The target was a DUF3958 domain-containing protein from Enterococcus, or possibly a single domain of it. Its site was a helical surface where glutamates, an aspartate and glutamines lay among a few leucines and a methionine.

Target sequence: MTEIELEMTTRNVRQLEENQQENENQQRGMEQAMELYHEHFQRSNDLYSGINDTFYRNDFAPVFQQMQDEIHHERRQLFDQLEDELEELKQENRALDDQLSEEQYKRQQLLNKADEEEINNEQY

Starting binder, a 124-residue nanobody: QVQLVESGGGLVQAGDSLRLACAASGIILSRLAYGWFRQAPGKEREYIARITASRGKTYYADSVKGRYTISRDNAKNTAYLQMNSLKPEDTANYYCAAGRLVLFGTTEESYAYWGQGTQVTVSS

Co-folded model of the target and the binder:
Amino acid sequence: MTEIELEMTTRNVRQLEENQQENENQQRGMEQAMELYHEHFQRSNDLYSGINDTFYRNDFAPVFQQMQDEIHHERRQLFDQLEDELEELKQENRALDDQLSEEQYKRQQLLNKADEEEINNEQY
Amino acid sequence: QVQLVESGGGLVQAGDSLRLACAASGIILSRLAYGWFRQAPGKEREYIARITASRGKTYYADSVKGRYTISRDNAKNTAYLQMNSLKPEDTANYYCAAGRLVLFGTTEESYAYWGQGTQVTVSS
Repeated sequence: MTEIELEMTTRNVRQLEENQQENENQQRGMEQAMELYHEHFQRSNDLYSGINDTFYRNDFAPVFQQMQDEIHHERRQLFDQLEDELEELKQENRALDDQLSEEQYKRQQLLNKADEEEINNEQY
Repeated sequence: QVQLVESGGGLVQAGDSLRLACAASGIILSRLAYGWFRQAPGKEREYIARITASRGKTYYADSVKGRYTISRDNAKNTAYLQMNSLKPEDTANYYCAAGRLVLFGTTEESYAYWGQGTQVTVSS
């Protein structure tokens, strides 16, 4: 009974630790992707601003302004999605912390119980 | 291992409502994200709705937005799909999907666990 419960809690602790590592890896990857997309949109915005300045009094100026407006809209939508997913990862990781602490506490209680049973058996 | 079992499918009339349930069982160490997909005869399986693991944010495909509502009960490890104003075009095999670390959640590859499906048939 106690040996089976100890095996289960030990496996659960290891799984929760792996889940945390996976979550932290995903957070880092998401943050790196957000940095890359920010740099991409910054360069794109600089390019279109330069094109717009070059063609200020040209028949194409409204087209370039519309393209710039569309880029800003797409950037906002993309970053809103990325921020939502990152916040989900952070909240999941906080929940994993709580669950790991709870499972570690349960495991310690089972280890203490196993030690008591071993001591009692040896006295006979 | 997580197992998903859908229920609540059946034959209904156009305009009716139906509620599907997806019960998750097994070793569940953390909250799950859930998604619902459907596959009509002769078509590919399509994403319908998802609910995030931590914040419980809900997202819907355009085809069902305003008519379907995804929800969950974490105490029961169960997700629900409320389907209102059903149309014959909603006839499909409906699948529940779940995962621990689900990003964006609109593709089959996002989810590790799948139910066997429940048939919903909407007649004229």

None of these nanobodies was made or assayed, and all structures and binding effects are predictions. Numbering runs sequentially along each chain, without an antibody numbering scheme.

At the start, binder L29 in CDR1 touched target N12, Q15 and L16. CDR2 faced the acidic stretch around target D84, E85 and E88, while CDR3 reached from target N19 to M30 and across to L82, E85 and L89. Each candidate carried one or more binder mutations and was compared with its parent, the best design up to that point.

## Candidate 1: L101F

The model suggested that L101F left affinity lower than before. In CDR3, the leucine had rested against target E22, Q26 and L89. Phenylalanine kept E22 but traded the others for N19 and N23, and binder R100 lost its salt bridge to E22. The larger ring apparently sat differently and disturbed its neighbor.

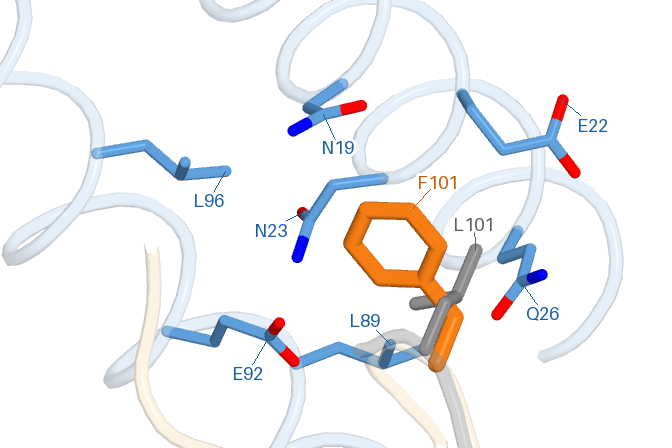
L101F near target N19, E22, N23, Q26 and L89, with the old side chain gray, the new one orange and target residues blue. In every panel, a dashed line is a polar contact in that particular model; the discussion ignores those that don't recur across predictions.

## Candidate 2: L29Y

The L29Y variant was predicted to bind less strongly than the parent. Tyrosine preserved the leucine's contacts and added hydrogen bonds to target N12 and, through its backbone, Q99. These gains do not explain the decline.

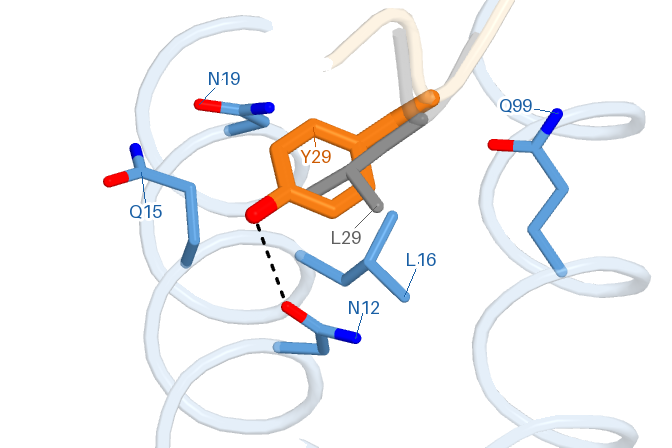
L29Y beside target N12, Q15, L16 and Q99.

## Candidate 3: F104Y

Within the binder, F104Y sharply decreased predicted affinity, and the complex could not be placed reliably. The CDR3 phenylalanine had nestled against target M30, L82 and E85, with its backbone hydrogen-bonded to E85. An added hydroxyl may have been unwelcome beside the nonpolar methionine and leucine.

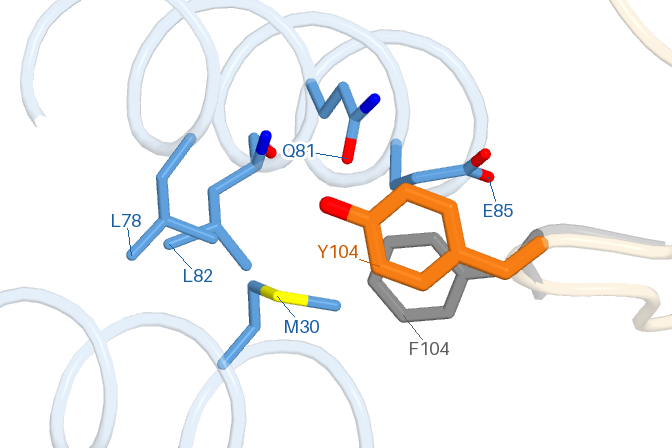
F104Y laid onto the parent's pose, near target M30, L82 and E85.

## Candidate 4: L29I+F104L

Modelling put the affinity of L29I+F104L far below the parent's, with no dependable binding geometry. Isoleucine moved the branch point of the side chain that had faced target N12, Q15 and L16, while leucine removed the ring beside M30 and L82. Either could have been responsible.

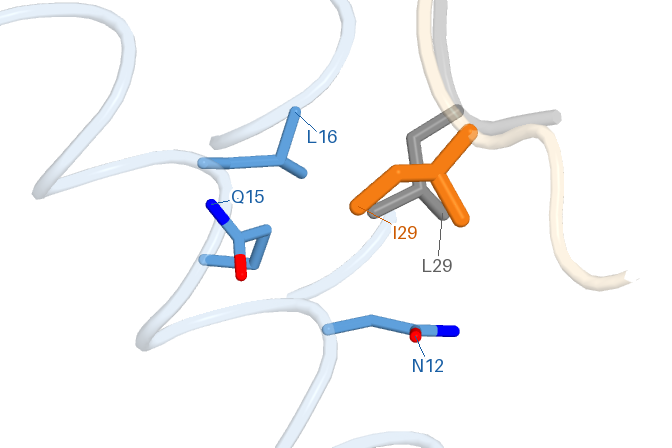
L29I beside target N12, Q15 and L16.

## Candidate 5: R55H+L101K

R55H+L101K seemed, in the prediction, to bind more weakly than the parent. In CDR2, histidine replaced the arginine's salt bridge to target E88 with a hydrogen bond and lost the bond to D84's backbone. Lysine gave up the leucine's packing, making only a backbone hydrogen bond to Q26. Binder R100 also lost its pairing with E22, and binder F104 its bond to E85. The cost could not be assigned to one mutation.

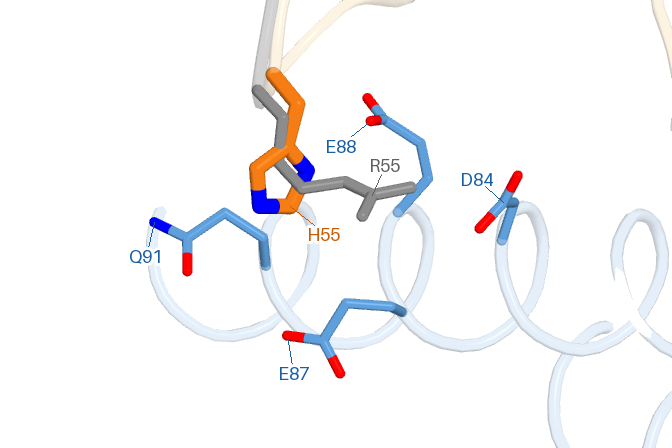
R55H among target D84, E87, E88 and Q91.

## Candidate 6: S30N+F104L

Together, S30N+F104L greatly reduced computed affinity and left the binding mode uncertain. The CDR1 serine had only grazed target L96 and Q99. Because this candidate shared F104L with candidate 4, loss of the ring was the likelier cause, although that mutation was never tried alone.

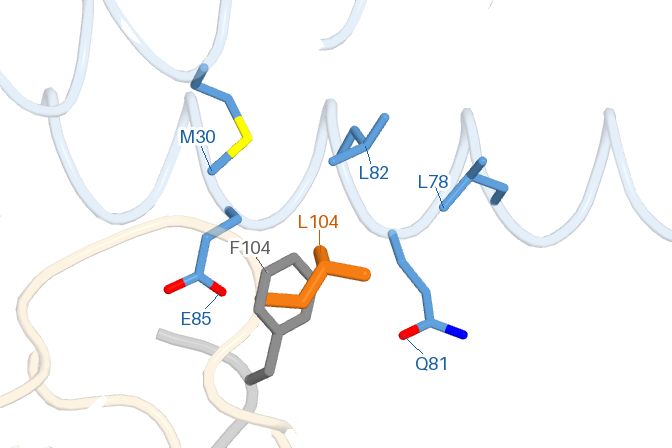
F104L near target M30, L82 and E85.

## Candidate 7: T52H

The model indicated that T52H raised affinity. The CDR2 threonine had touched and hydrogen-bonded to target E88 alone. Histidine lay against D84 and E88 and hydrogen-bonded to E85, so its larger polar ring plausibly suited this cluster of carboxylates.

Nearby, binder A53 gained a backbone hydrogen bond to target E88, and binder Y59 bonded to D84. Binder R55 switched its salt bridge from E88 to D84, while binder S54 lost its bond to E92's backbone. This candidate became the parent.

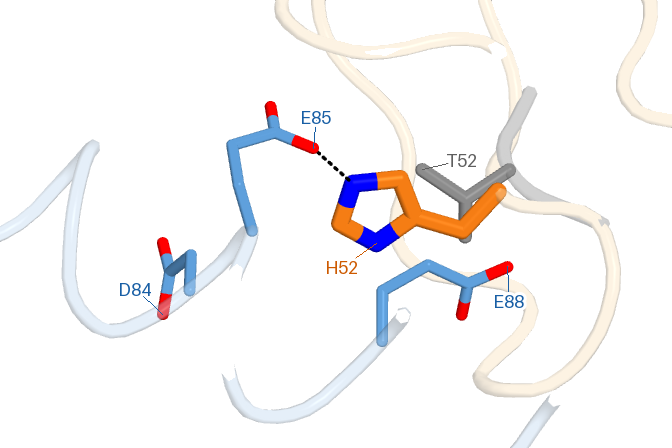
T52H beside target D84, E85 and E88.

## Candidate 8: R55L

The R55L variant was expected to bind about as strongly as the parent. Leucine gave up the salt bridge and hydrogen bond to target D84 but kept the packing along E87, E88 and Q91 and the backbone bond to E88. The arginine's charge thus appeared dispensable, perhaps because binder K57 already paired with D84. The parent was retained.

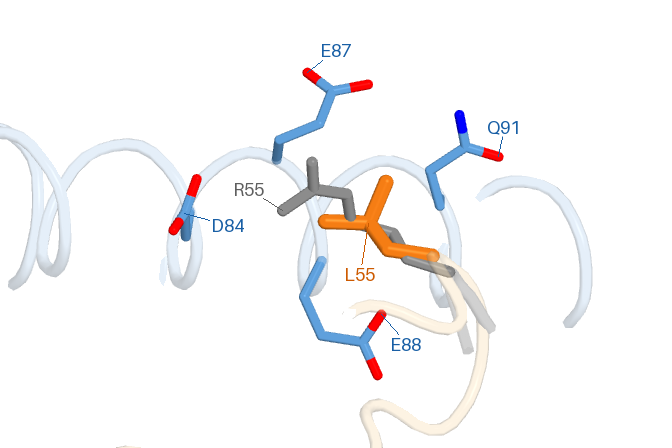
R55L among target D84, E87, E88 and Q91.

## Candidate 9: L103N

Changing CDR3 by L103N caused a large drop in predicted affinity, and no trustworthy arrangement emerged. The leucine had covered target M30 and L89 in the starting complex. Asparagine is similar in size but polar, and burying its amide against such side chains would probably be costly.

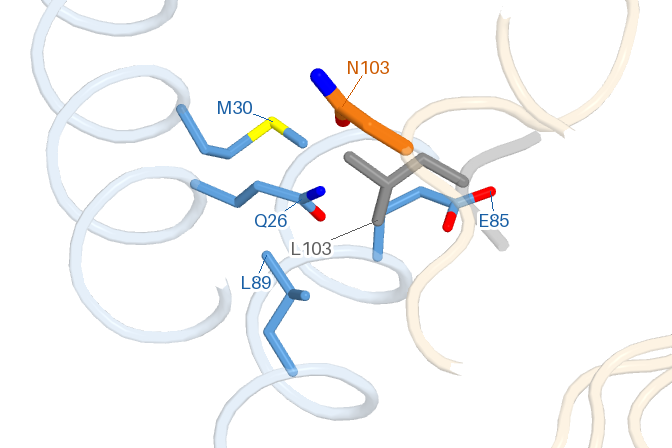
L103N near target Q26, M30, E85 and L89.

## Candidate 10: S54F+R55S

According to the model, S54F+R55S left affinity higher than before. Serine 54 had touched target Q91 and E92, and phenylalanine extended that contact to E88 and A95. A ring can lie on alanine and on the nonpolar stems of glutamate and glutamine, which may explain its fit.

The new serine at 55 shed the arginine's packing and its ties to target D84, but bonded through its backbone to Q91 as well as E88. Binder R100 gained a salt bridge to E92, while binder L103 lost contact with M30. Neither mutation was tried alone, and the pair was carried forward with T52H as the new parent.

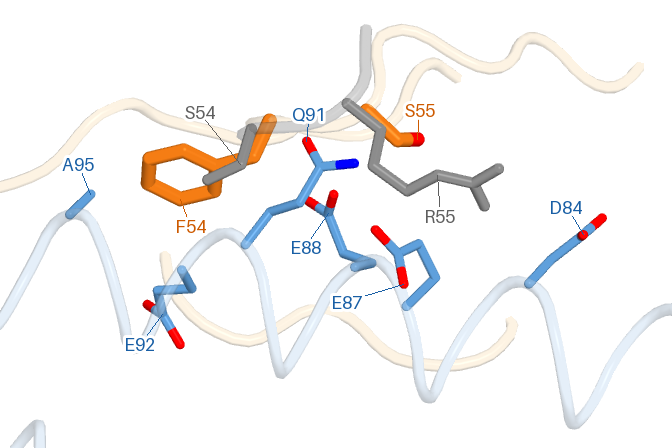
S54F+R55S along target D84, E88, Q91, E92 and A95.

## Candidate 11: K57R

K57R appeared to match the parent in predicted binding. Like the lysine, arginine leaned on target D84 and formed a salt bridge with it. Either positive side chain seemed adequate, and the lysine stayed.

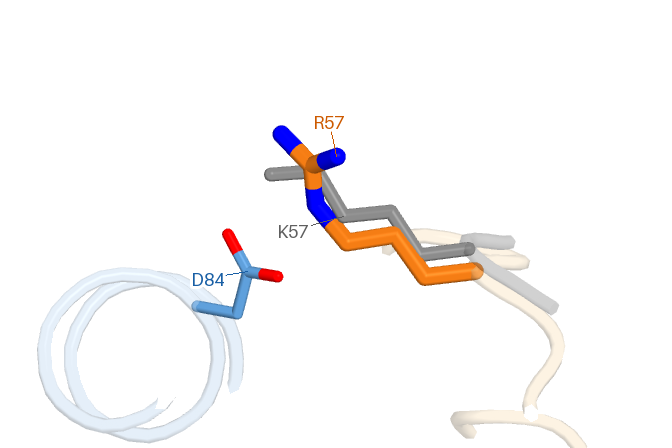
K57R beside target D84.

## Candidate 12: A53V+F54S

In CDR2, A53V+F54S steeply lowered modelled affinity, leaving no convincing placement on the target. Serine removed the ring that had spanned target E88 to A95, and valine added bulk where the backbone had bonded to E88. Earlier parents had docked with serine 54, which cast suspicion on valine, but they had also carried R55, so the cause remained open.

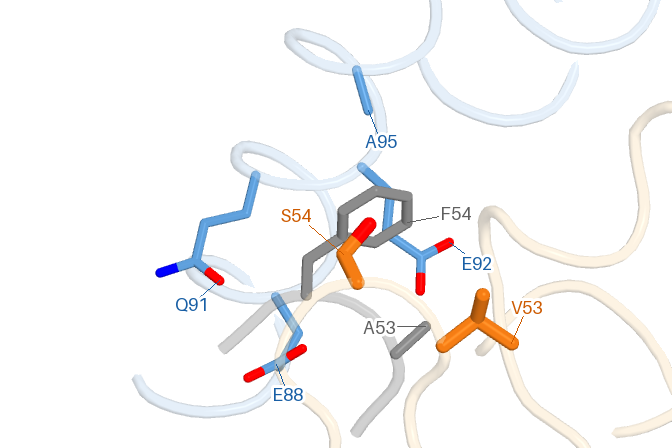
A53V+F54S near target E88, Q91, E92 and A95.

## Candidate 13: R100Y+F104Y

The calculations suggested that R100Y+F104Y weakened binding. Arginine 100 had touched target N19 and formed salt bridges to E22 and E92, whereas tyrosine found no lasting partner. Tyrosine 104 stayed against Q81, L82 and E85 but lost M30 and the backbone bond to E85. Unlike in candidate 3, it was accommodated in a docked complex, though seemingly less well than phenylalanine. Both mutations may have contributed.

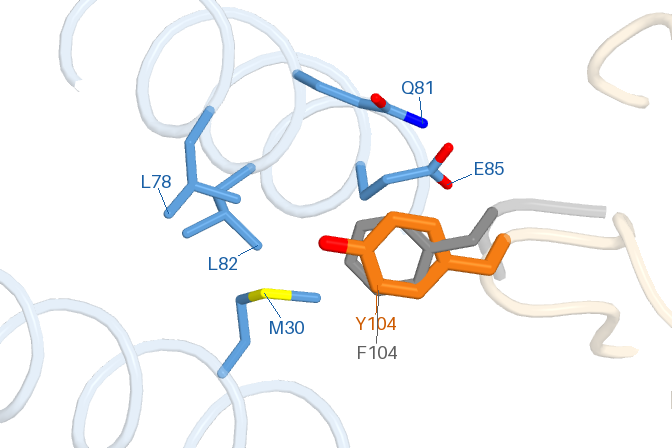
F104Y near target M30, Q81, L82 and E85.

## Candidate 14: L101Y

The L101Y variant was computed to bind less tightly than the parent. The leucine had touched target E22 and Q26. Tyrosine left Q26, spread over N19, E22, N23 and E92, and hydrogen-bonded to N19's backbone. As with phenylalanine in candidate 1, a ring shifted toward N19 and N23, suggesting that leucine's placement mattered more than broader contact.

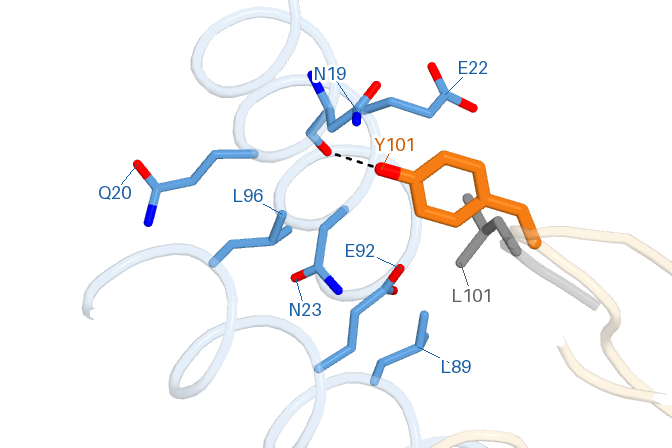
L101Y among target N19, E22, N23 and E92.

## Candidate 15: L29W+A53N

Within the binder, L29W+A53N decreased predicted affinity. Tryptophan touched target N12, L16 and Q99 but lost Q15 and the backbone bond that leucine made to Q99 in this parent. Asparagine kept alanine's backbone bond to E88 and added nothing. Binder R31 gained contacts with N19, Q26 and E92, but binder S55 and F104 lost their backbone bonds to Q91 and E85. Either enlargement might have shifted the loops.

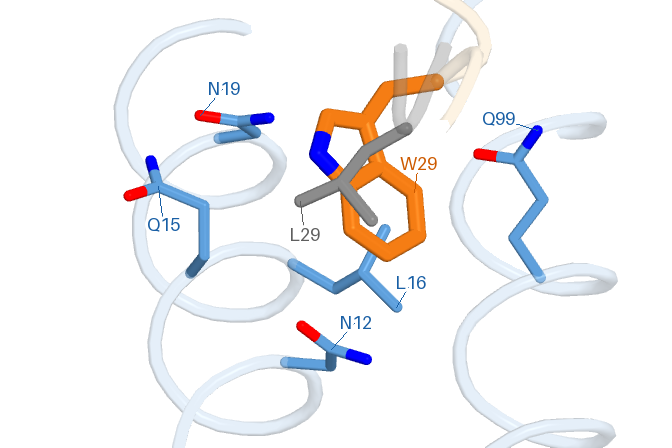
L29W beside target N12, Q15, L16 and Q99.

## Candidate 16: A53W

The model placed A53W far below the parent in affinity. Tryptophan kept the backbone bond to target E88, yet its ring made no new contact. Binder H52 lost its packing against E85, and binder S55 lost its bond to Q91 while gaining one to E88. These modest changes hardly explain so large a fall, but together with the valine and asparagine candidates, the result hinted that position 53 suited a small residue.

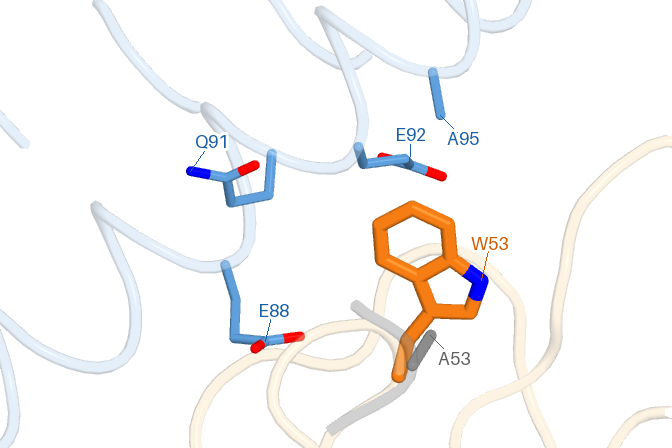
A53W near target E88, Q91, E92 and A95.

## The resulting design

The best design was candidate 10, carrying T52H+S54F+R55S. It was predicted to bind far better than the starting nanobody, with moderate confidence in the modelled interface.

Final sequence: QVQLVESGGGLVQAGDSLRLACAASGIILSRLAYGWFRQAPGKEREYIARIHAFSGKTYYADSVKGRYTISRDNAKNTAYLQMNSLKPEDTANYYCAAGRLVLFGTTEESYAYWGQGTQVTVSS

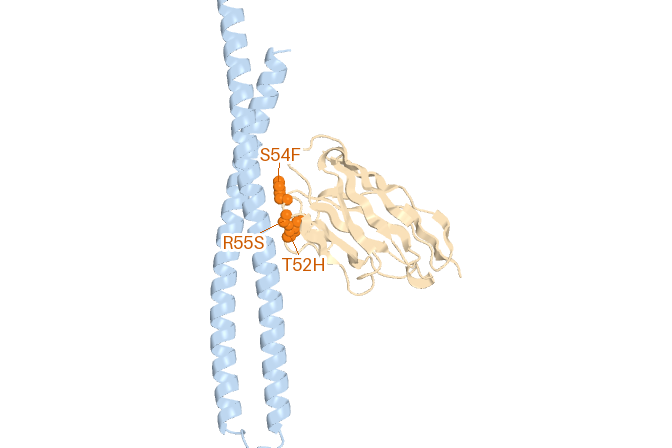
The final complex, with the target pale blue, the binder pale orange and the side chains that differ from the start as orange spheres.

Along the target's acidic stretch, the predictions favored histidine at binder position 52, among target D84, E85 and E88, and alanine at 53. They also favored phenylalanine at 54, reaching target A95, paired with serine at 55, with the backbone of this loop bonding to E88. Lysine or arginine served at 57 opposite target D84, while position 55 needed no charge. Binder R50 and Y59, never varied, engaged target E85 and D84.

In CDR3, the predictions favored keeping R100 between target E22 and E92, L101 by E22 and Q26, L103 against L89, and F104 against M30 and L82. In CDR1, nothing tried improved on leucine at 29. The changes to avoid, judging by these predictions, were extra bulk at binder position 53, aromatic rings at 29 or 101, a polar replacement such as asparagine at 103, and tyrosine or leucine in place of F104.